The starting design is an antibody Fv modelled against a small CPxCG-related zinc finger protein from Halobacteria. All structures and binding effects here are predicted, and none are measured.

Target: MSCPDCGGDLVSFPVPDDLQQLLPGNEPGAGVCRSCLALHPETEPPAAVPDLSDLDGAIPDADGAAVPLVLLVGLLDSLAMHREEITALLERVEREGVDPLLVLDRLDASYGEAAHVDLGRRRRQLEQLL

Starting design: VH: QVQLQESGPGLVKPSQTLSLTCSFSGFSLSTRGVLVGWIRQPSGKGLEWLAHISSHGFVTYNPSLKSRLTISKDTSKNQVSLKITSVTAADTAVYFCAHTNEDTNSLDYWGQGTLVTVSS VL: DIQMTQSTSSLSASVGDRVTITCRASQSIGIWLNWYQQKPGKAVKLLIYYASSLQSGVPSRFSGSGSGTDYTLTISSLQQEDFATYFCQQSSSKPWTFGQGTKLEIK

Predicted structure:
Amino acid sequence: MSCPDCGGDLVSFPVPDDLQQLLPGNEPGAGVCRSCLALHPETEPPAAVPDLSDLDGAIPDADGAAVPLVLLVGLLDSLAMHREEITALLERVEREGVDPLLVLDRLDASYGEAAHVDLGRRRRQLEQLL
Amino acid sequence: QVQLQESGPGLVKPSQTLSLTCSFSGFSLSTRGVLVGWIRQPSGKGLEWLAHISSHGFVTYNPSLKSRLTISKDTSKNQVSLKITSVTAADTAVYFCAHTNEDTNSLDYWGQGTLVTVSS
Amino acid sequence: DIQMTQSTSSLSASVGDRVTITCRASQSIGIWLNWYQQKPGKAVKLLIYYASSLQSGVPSRFSGSGSGTDYTLTISSLQQEDFATYFCQQSSSKPWTFGQGTKLEIK
């Protein structure tokens, strides 16, 4: 399936029950674009989470860290609309032992202008405003 | 230059569905970090935020109205639509659409508004 | 929901006056406070974002201040074109909410 924003390949994954409420429509899954990291809600996700570290080496292998991190990166498309959800996902990623701001720095370096949003600017905004 | 214009039916009967369209220029919903929202103002009253839609199609609704609202987009036409079901006189208002600046979390460009009256 | 209160609904002033409009949030909203200007027959205009940052194209006589729950919009020397209704709005938590407005009238 192709990303409606940039035409890249989507990686579909199920969203665990405890994270679905952090998606705007409580969707059971999502697709993340390999090329721009944009997030697209999905009503019929696959049964198992694929290896999300294949998106980039900055994505952790740790159980339960990759999904909330990928959701976080996707929801950075709007601080205006997703501020509460982003805050909850930051806390969840940190609880899993991952530094989300460091990962954002690394993803910004890897994706640059290809990313769906200016990840460097979002990273700085999160540091200043949270 | 960014411009937005609302269009709507003017008059809607109670219990029907109100449909609004926001047509815009000077930006595209294919551009990353773009949001369009809907706000309304009943006569002589304050502003009430209704909904937003992102360039990625993520939607957010005012919880008090969520069961009656549907926001959608048509990126190729540069349009965003809002539907409100089961309208009553309380839905009589001027309806605005607005561009949201994702860097500032602000409604930085608004349309002039369109009046919708709910009357039998 | 976060309630935004503008305690003054109407304010009279003369050209050249310094005018202050206040806004209070029912809980802390930090920097997430915007100010808007509404004139009859015209599109609503953003004046201030991040509580104190001036929107591009807005005259420097407008300024914003405050943090936490208490915020102020100031017009340092009132001009004829500044007679309008002014709204504060929070974008800290959904639903986004507005103050009821302060109408600034010529004396």
């Amino acid at each position: 399936m192709s990303c409606p924003d940039c035409g890249g390949d989507l990686v579909s994954f199920p969203v665990p029950d405890d994270l679905q409420q952090l998606l705007p429509g409580n969707e059971p899954g999502a697709g993340v674009c390999r090329s721009c990291l944009a997030l697209h809600p999905e009503t019929e996700p696959p049964a198992a989470v694929p290896d999300l570290s294949d998106l980039d080496g900055a994505i952790p292998d740790a159980d339960g860290a990759a999904v909330p991190l990928v959701l976080l990166v996707g929801l950075l498309d709007s601080l205006a609309m997703h501020r509460e959800e982003i805050t909850a996902l930051l806390e969840r990623v940190e609880r899993e032992g991952v530094d989300p701001l460091l990962v954002l720095d690394r993803l910004d370096a890897s994706y640059g202008e290809a990313a769906h949003v200016d990840l460097g600017r979002r990273r700085r905004q999160l540091e200043q405003l949270l | 230059q960014v411009q937005l214009q609302e269009s709507g039916p003017g008059l809607v009967k109670p219990s029907q569905t109100l449909s609004l369209t926001c047509s815009f220029s000077g930006f595209s919903l294919s551009t990353r970090g773009v949001l369009v929202g809907w706000i309304r103002q009943p006569s002589g009253k304050g502003l009430e935020w209704l909904a937003h839609i992102s360039s990625h199609g993520f939607v957010t609704y005012n919880p008090s109205l969520k069961s009656r609202l549907t926001i959608s987009k048509d990126t190729s036409k540069n349009q965003v639509s809002l539907k409100i079901t089961s309208v009553t006189a309380a839905d009589t208002a001027v309806y605005f659409c607005a561009h949201t600046n994702e860097d500032t979390n602000s409604l930085d460009y608004w349309g002039q508004g369109t009046l919708v009256t709910v009357s039998s | 929901d976060i309630q935004m209160t503008q305690s003054t609904s109407s304010l009279s002033a003369s050209v050249g006056d310094r005018v202050t409009i206040t806004c209070r949030a029912s809980q802390s909203i930090g920097i997430w406070l915007n100010w808007y200007q509404q004139k009859p027959g015209k599109a609503v205009k953003l004046l201030i974002y991040y509580a104190s940052s001036l929107q591009s194209g807005v005259p420097s006589r407008f300024s914003g201040s405050g943090s936490g729950t208490d915020y102020t919009l100031t017009i340092s020397s009132l001009q004829q074109e500044d007679f309008a209704t002014y709204f504060c709005q929070q974008s800290s938590s959904k639903p986004w909410t507005f103050g009821q407005g302060t109408k600034l009238e010529i004396k």

H: and L: mark the antibody's heavy and light chains, each numbered sequentially, and unprefixed residues belong to the target.

The Fv sits over the target stretch from Asp77 to Glu85, with H:His52, H:Thr60 and L:Trp96 gathered around Met81. CDR-H2 reaches toward Pro24 and Pro41, CDR-H3 meets Arg121 and Arg122, and light-chain aromatics lie against Leu129.

## Mutant 1: H:E102T and L:S92N

This variant looks like a worse binder than the parent sequence in the prediction. In CDR-H3, H:Glu102 hydrogen bonds to Ser78 and the Leu79 backbone, while L:Ser92 in CDR-L3 only grazes Arg83. Losing the carboxylate is a plausible cost, but the mutant cannot be placed reliably and neither swap is isolated.

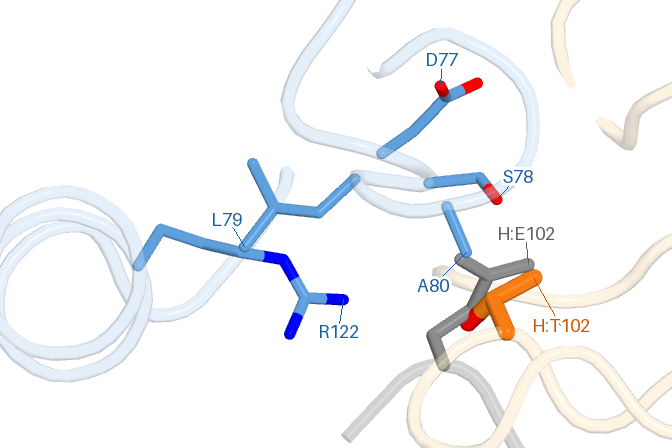
H:E102T near Ser78, Leu79 and Arg122, with the old side chain gray, the new one orange and target residues blue. Only one of the repeated predictions is pictured each time, with dashes for its possible hydrogen bonds; the text counts only contacts that most of the models share.

## Mutant 2: H:R32L and L:S93G

With H:R32L and L:S93G, predicted affinity worsens. H:Arg32 in CDR-H1 hydrogen bonds to the backbone of Glu113 and Ala115, and L:Ser93 bonds to Glu84. Neither leucine nor glycine has a side-chain donor, which may explain the loss, though the mutant's binding geometry is uncertain.

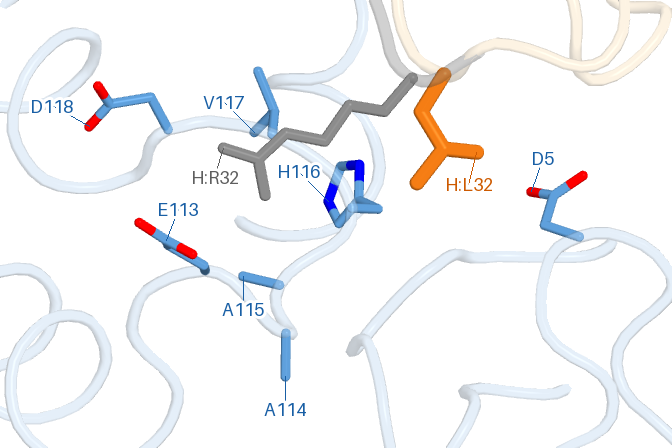
H:R32L beside Glu113, Ala115, His116 and Val117.

## Mutant 3: H:F58D and H:N105H

Swapped into the parent sequence, H:F58D and H:N105H impair modelled binding. H:Phe58 in CDR-H2 nestles among Pro24, Pro41, Leu75 and His82, and H:Asn105 bonds to the Ala80 backbone. A short, charged aspartate probably suits that largely nonpolar pocket poorly. Without a dependable mutant structure, however, either swap could be responsible.

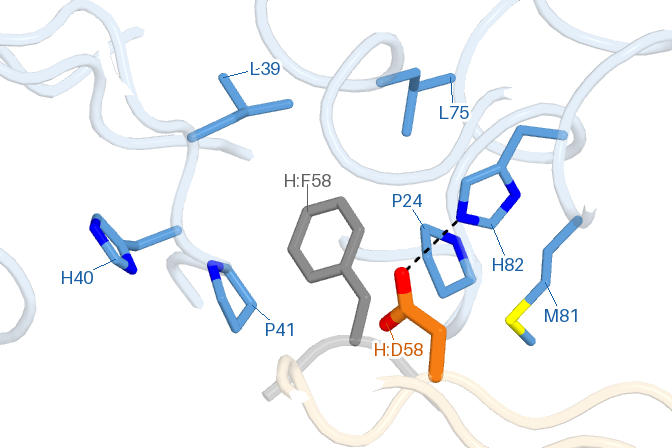
H:F58D among Pro24, Pro41, Leu75 and His82.

## Mutant 4: H:F58W

H:F58W is a predicted gain for binding. Tryptophan keeps the phenylalanine's partners and also reaches Leu39 and Met81. The larger ring seems to fill the pocket better, enough to outweigh a lost hydrogen bond between H:Glu102 and the Leu79 backbone. This mutant becomes the parent sequence.

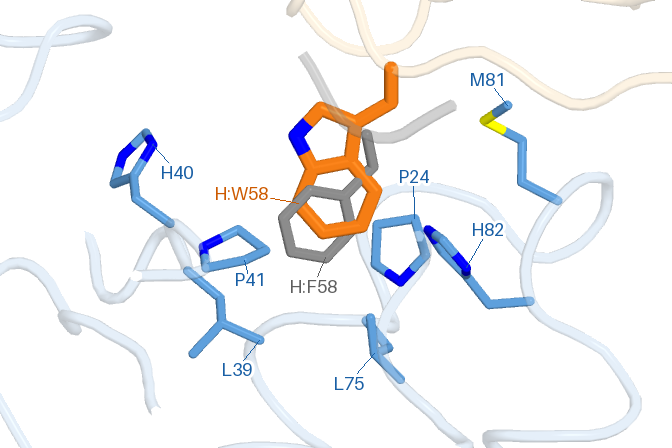
H:F58W with Pro24, Leu39, Pro41, Leu75, Met81 and His82.

## Mutant 5: H:L35H and L:I31D

This variant is computed to bind neither better nor worse than the parent sequence. H:Leu35 rests on Met81, whereas histidine lies against Ser78 and bonds to the Asp77 backbone. In CDR-L1, aspartate gives up the contact that L:Ile31 makes with Leu129. Nearby, H:Trp58 gains a bond to the Leu39 backbone but leaves Leu75. Gains and losses may cancel, and neither swap is kept.

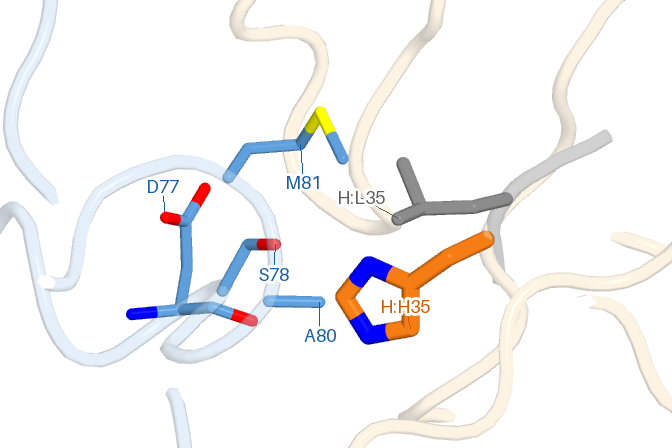
H:L35H next to Asp77, Ser78 and Met81.

## Mutant 6: H:E102D and L:S91N

With H:E102D and L:S91N, predicted affinity improves. H:Asp102 keeps the Ser78 contacts, adds hydrogen bonds to the backbone of Leu79 and Ala80, and forms a salt bridge with Arg122. Its neighbour H:Asp103 picks up Gln125. L:Asn91, like the serine before it, only brushes Arg83. The contacts suggest that the shorter acid fits better, but the swaps are not separated. Both carry forward.

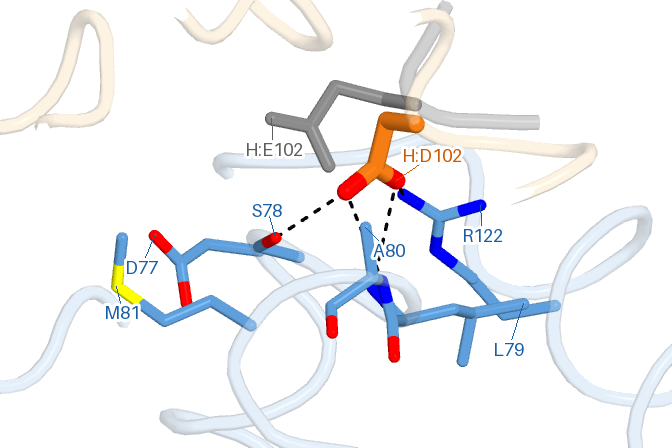
H:E102D with Ser78, Leu79, Ala80 and Arg122.

## Mutant 7: H:S54T

Placed in the parent sequence, H:S54T leaves modelled binding about the same. Serine and threonine both touch Met81 from CDR-H2, so the extra methyl finds no new partner. H:Arg32 loses a salt bridge to Asp5 and H:Trp58 loses Met81, with no evident penalty. Serine stays.

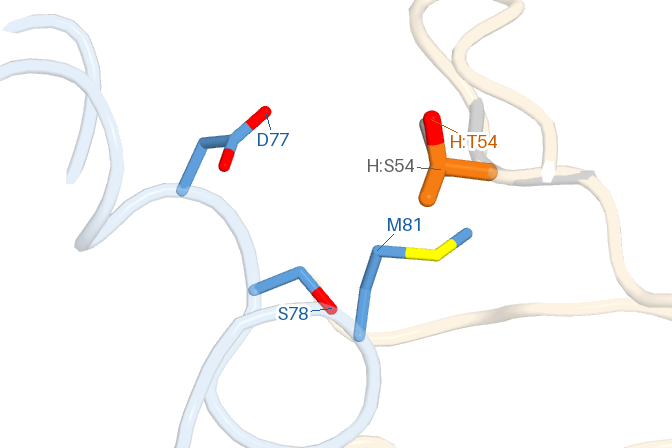
H:S54T near Asp77, Ser78 and Met81.

## Mutant 8: H:L35I and H:D102G

Together, H:L35I and H:D102G are a large predicted loss for binding. Glycine gives up the aspartate's bonds to Ser78, Leu79 and Ala80, and the Arg122 salt bridge gives way to a hydrogen bond from the glycine backbone. H:Ile35 hardly reaches Met81, which also loses H:Trp58 and H:Thr60. Both the missing carboxylate and the looser packing could contribute, and the parent sequence stands.

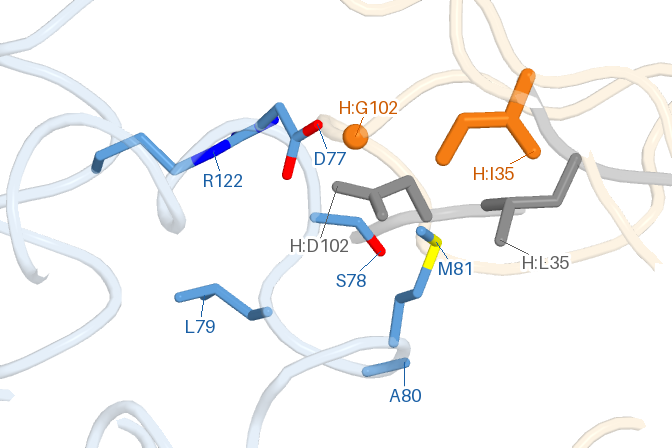
H:D102G and H:L35I with Ser78, Leu79, Ala80, Met81 and Arg122.

## Mutant 9: H:H56S and L:S92D

This variant looks like a better binder than the parent sequence in the model. H:His56 bonds to Asp5 and the Leu39 backbone, while the smaller serine bonds to Asp77. L:Asp92 keeps its backbone bond to Arg83 and turns a side-chain hydrogen bond into a salt bridge. H:Arg32 trades Asp5 for the Ala115 backbone. The charge pairing, the compact CDR-H2 donor or both may help, and both swaps are kept.

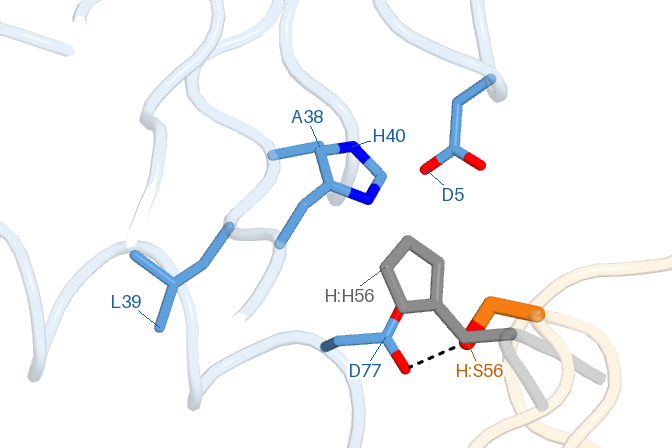
H:H56S among Asp5, Leu39, His40 and Asp77.

## Mutant 10: H:L35D

With H:L35D, computed affinity improves. Leucine's packing against Ala80 and Met81 is replaced by a hydrogen bond to Ser78, which H:Asp102 releases. H:His52 now contacts Met81, and H:Arg32 shifts its bonding from the His116 backbone to that of Glu113. This CDR-H1 site apparently suits a short hydrogen-bond acceptor while neighbours cover the methionine. The swap joins the parent sequence.

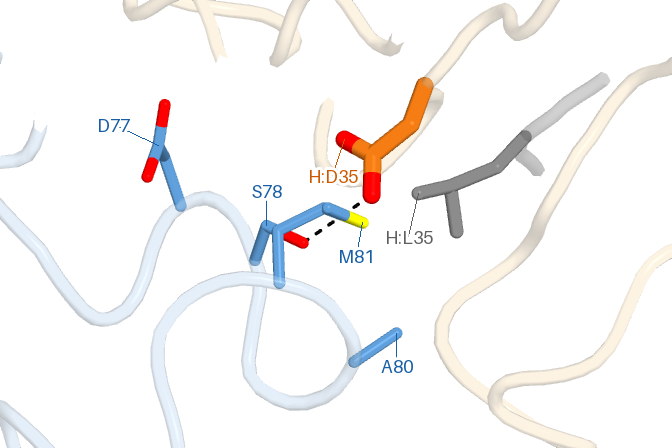
H:L35D beside Ser78, Ala80 and Met81.

## Mutant 11: H:W58Y

Swapped into the parent sequence, H:W58Y is predicted to impair binding. Tyrosine retains Pro24, Leu39, Leu75 and His82, including the bond to the Leu39 backbone, but loses Leu23, Glu27, His40 and Pro41. H:Ser56 also drops bonds to Asp5 and Asp77. Since the Leu39 bond survives, ring size probably matters here. Tryptophan stays.

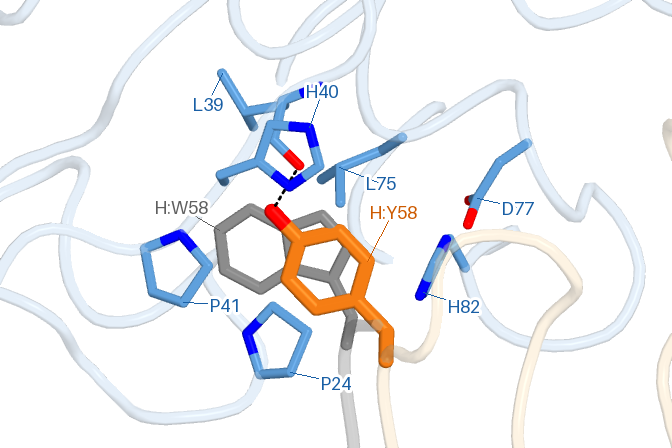
H:W58Y with Pro24, Leu39, His40, Pro41 and Leu75.

## Mutant 12: H:W58F

H:W58F is a loss for modelled binding. Phenylalanine holds the core of the pocket and touches Asp77, but misses Leu23, Glu27 and His40, and its ring cannot donate a hydrogen bond to Leu39. This agrees with mutant 4 in a different background, and the swap is dropped.

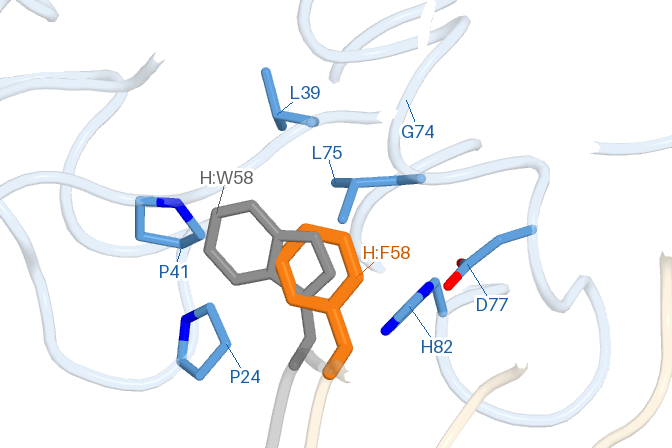
H:W58F with Pro24, Leu39, Pro41, Leu75 and Asp77.

## Mutant 13: L:D92E

The L:D92E variant looks about level with the parent sequence in predicted binding. Glutamate makes the same salt bridge and backbone hydrogen bond to Arg83, so the flexible arginine seems to accommodate either length of acid. Aspartate is retained.

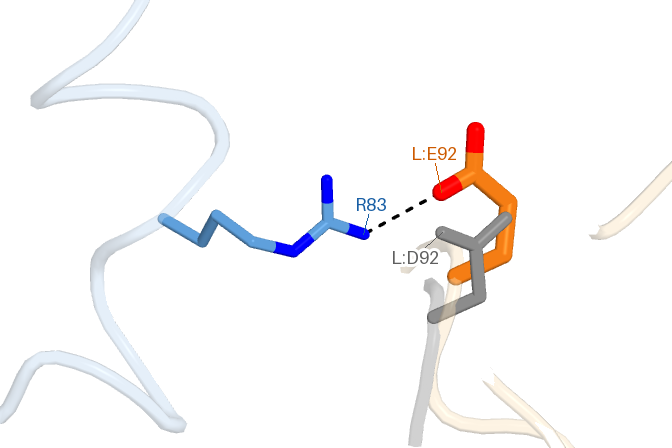
L:D92E beside Arg83.

## Mutant 14: L:D92Q and L:S93Y

With L:D92Q and L:S93Y, predicted affinity is roughly maintained. Glutamine loses the Arg83 salt bridge but keeps the backbone bond, and tyrosine, like serine, only skims Glu84. Unless tyrosine compensates in a way the contacts don't show, the salt bridge is dispensable, which cautions against crediting it for mutant 9. Neither swap is kept.

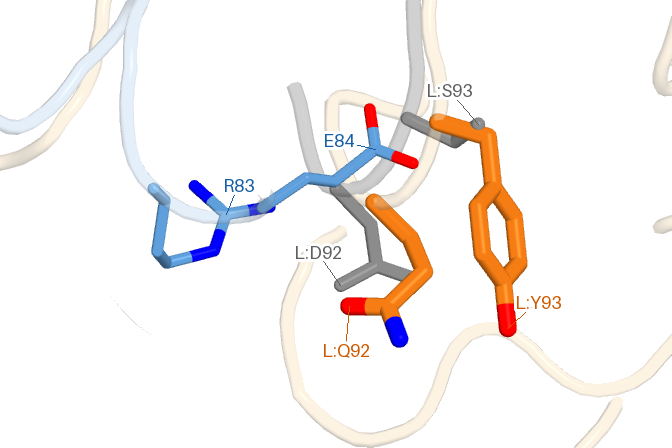
L:D92Q and L:S93Y near Arg83 and Glu84.

## Mutant 15: H:S55T and H:D102G

Introduced into the parent sequence, H:S55T and H:D102G sharply impair computed binding. Position H:55 is marginal to the interface with either residue. H:Asp102 here lies against Arg122 and bonds through its backbone to Gln125, whereas glycine scarcely meets the target. H:Arg32 also loses Val117 and Asp118.

These contacts only partly explain so large a drop. H:D102G is shared with mutant 8, and may loosen CDR-H3 while removing charge near the arginines, but it is never tested alone. The parent sequence stands.

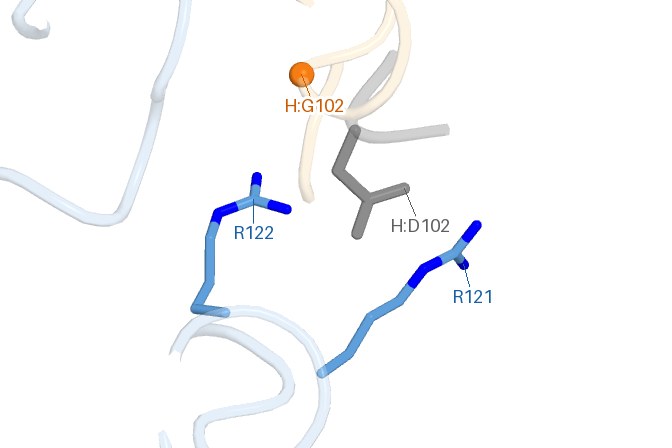
H:D102G near Arg121 and Arg122.

## The resulting design

The best design is mutant 10, predicted to bind far better than the start. It carries H:L35D, H:H56S, H:F58W, H:E102D, L:S91N and L:S92D.

Sequence: VH: QVQLQESGPGLVKPSQTLSLTCSFSGFSLSTRGVDVGWIRQPSGKGLEWLAHISSSGWVTYNPSLKSRLTISKDTSKNQVSLKITSVTAADTAVYFCAHTNDDTNSLDYWGQGTLVTVSS VL: DIQMTQSTSSLSASVGDRVTITCRASQSIGIWLNWYQQKPGKAVKLLIYYASSLQSGVPSRFSGSGSGTDYTLTISSLQQEDFATYFCQQNDSKPWTFGQGTKLEIK

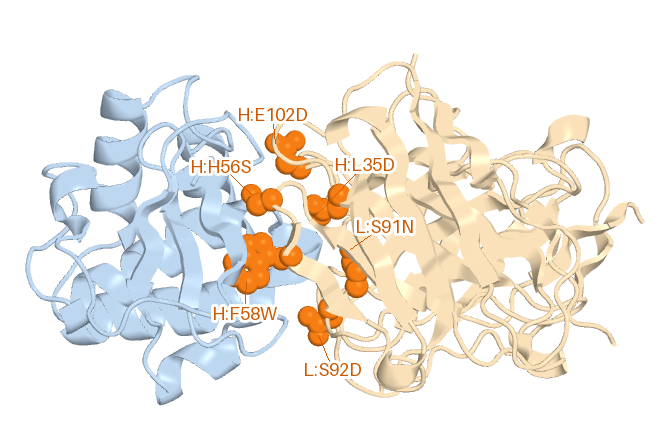
The whole final complex, with the target pale blue, the binder pale orange and side chains that differ from the start as orange spheres.

The clearest preferences come from single swaps. The predictions favor tryptophan at H:58, filling the pocket around Pro24, Leu39, Pro41 and Leu75, and aspartate over leucine at H:35, facing Ser78.

Paired swaps suggest, less firmly, a short acid at H:102 near Arg122, a small hydroxyl at H:56 near Asp77, and keeping H:Arg32 and H:Asn105 to bond with the target backbone. Around them, the model has H:Trp49, H:His52 and L:Trp96 covering Met81, L:Trp32 and L:Tyr50 on Leu129, and salt bridges from H:Asp103 to Arg121 and L:Lys94 to Glu85.

Position L:92 appears to tolerate several polar side chains, and H:54 accepts serine or threonine. The predictions favor avoiding smaller rings at H:58 and, judging from paired swaps, an acid at H:58, leucine at H:32, and threonine or especially glycine at H:102.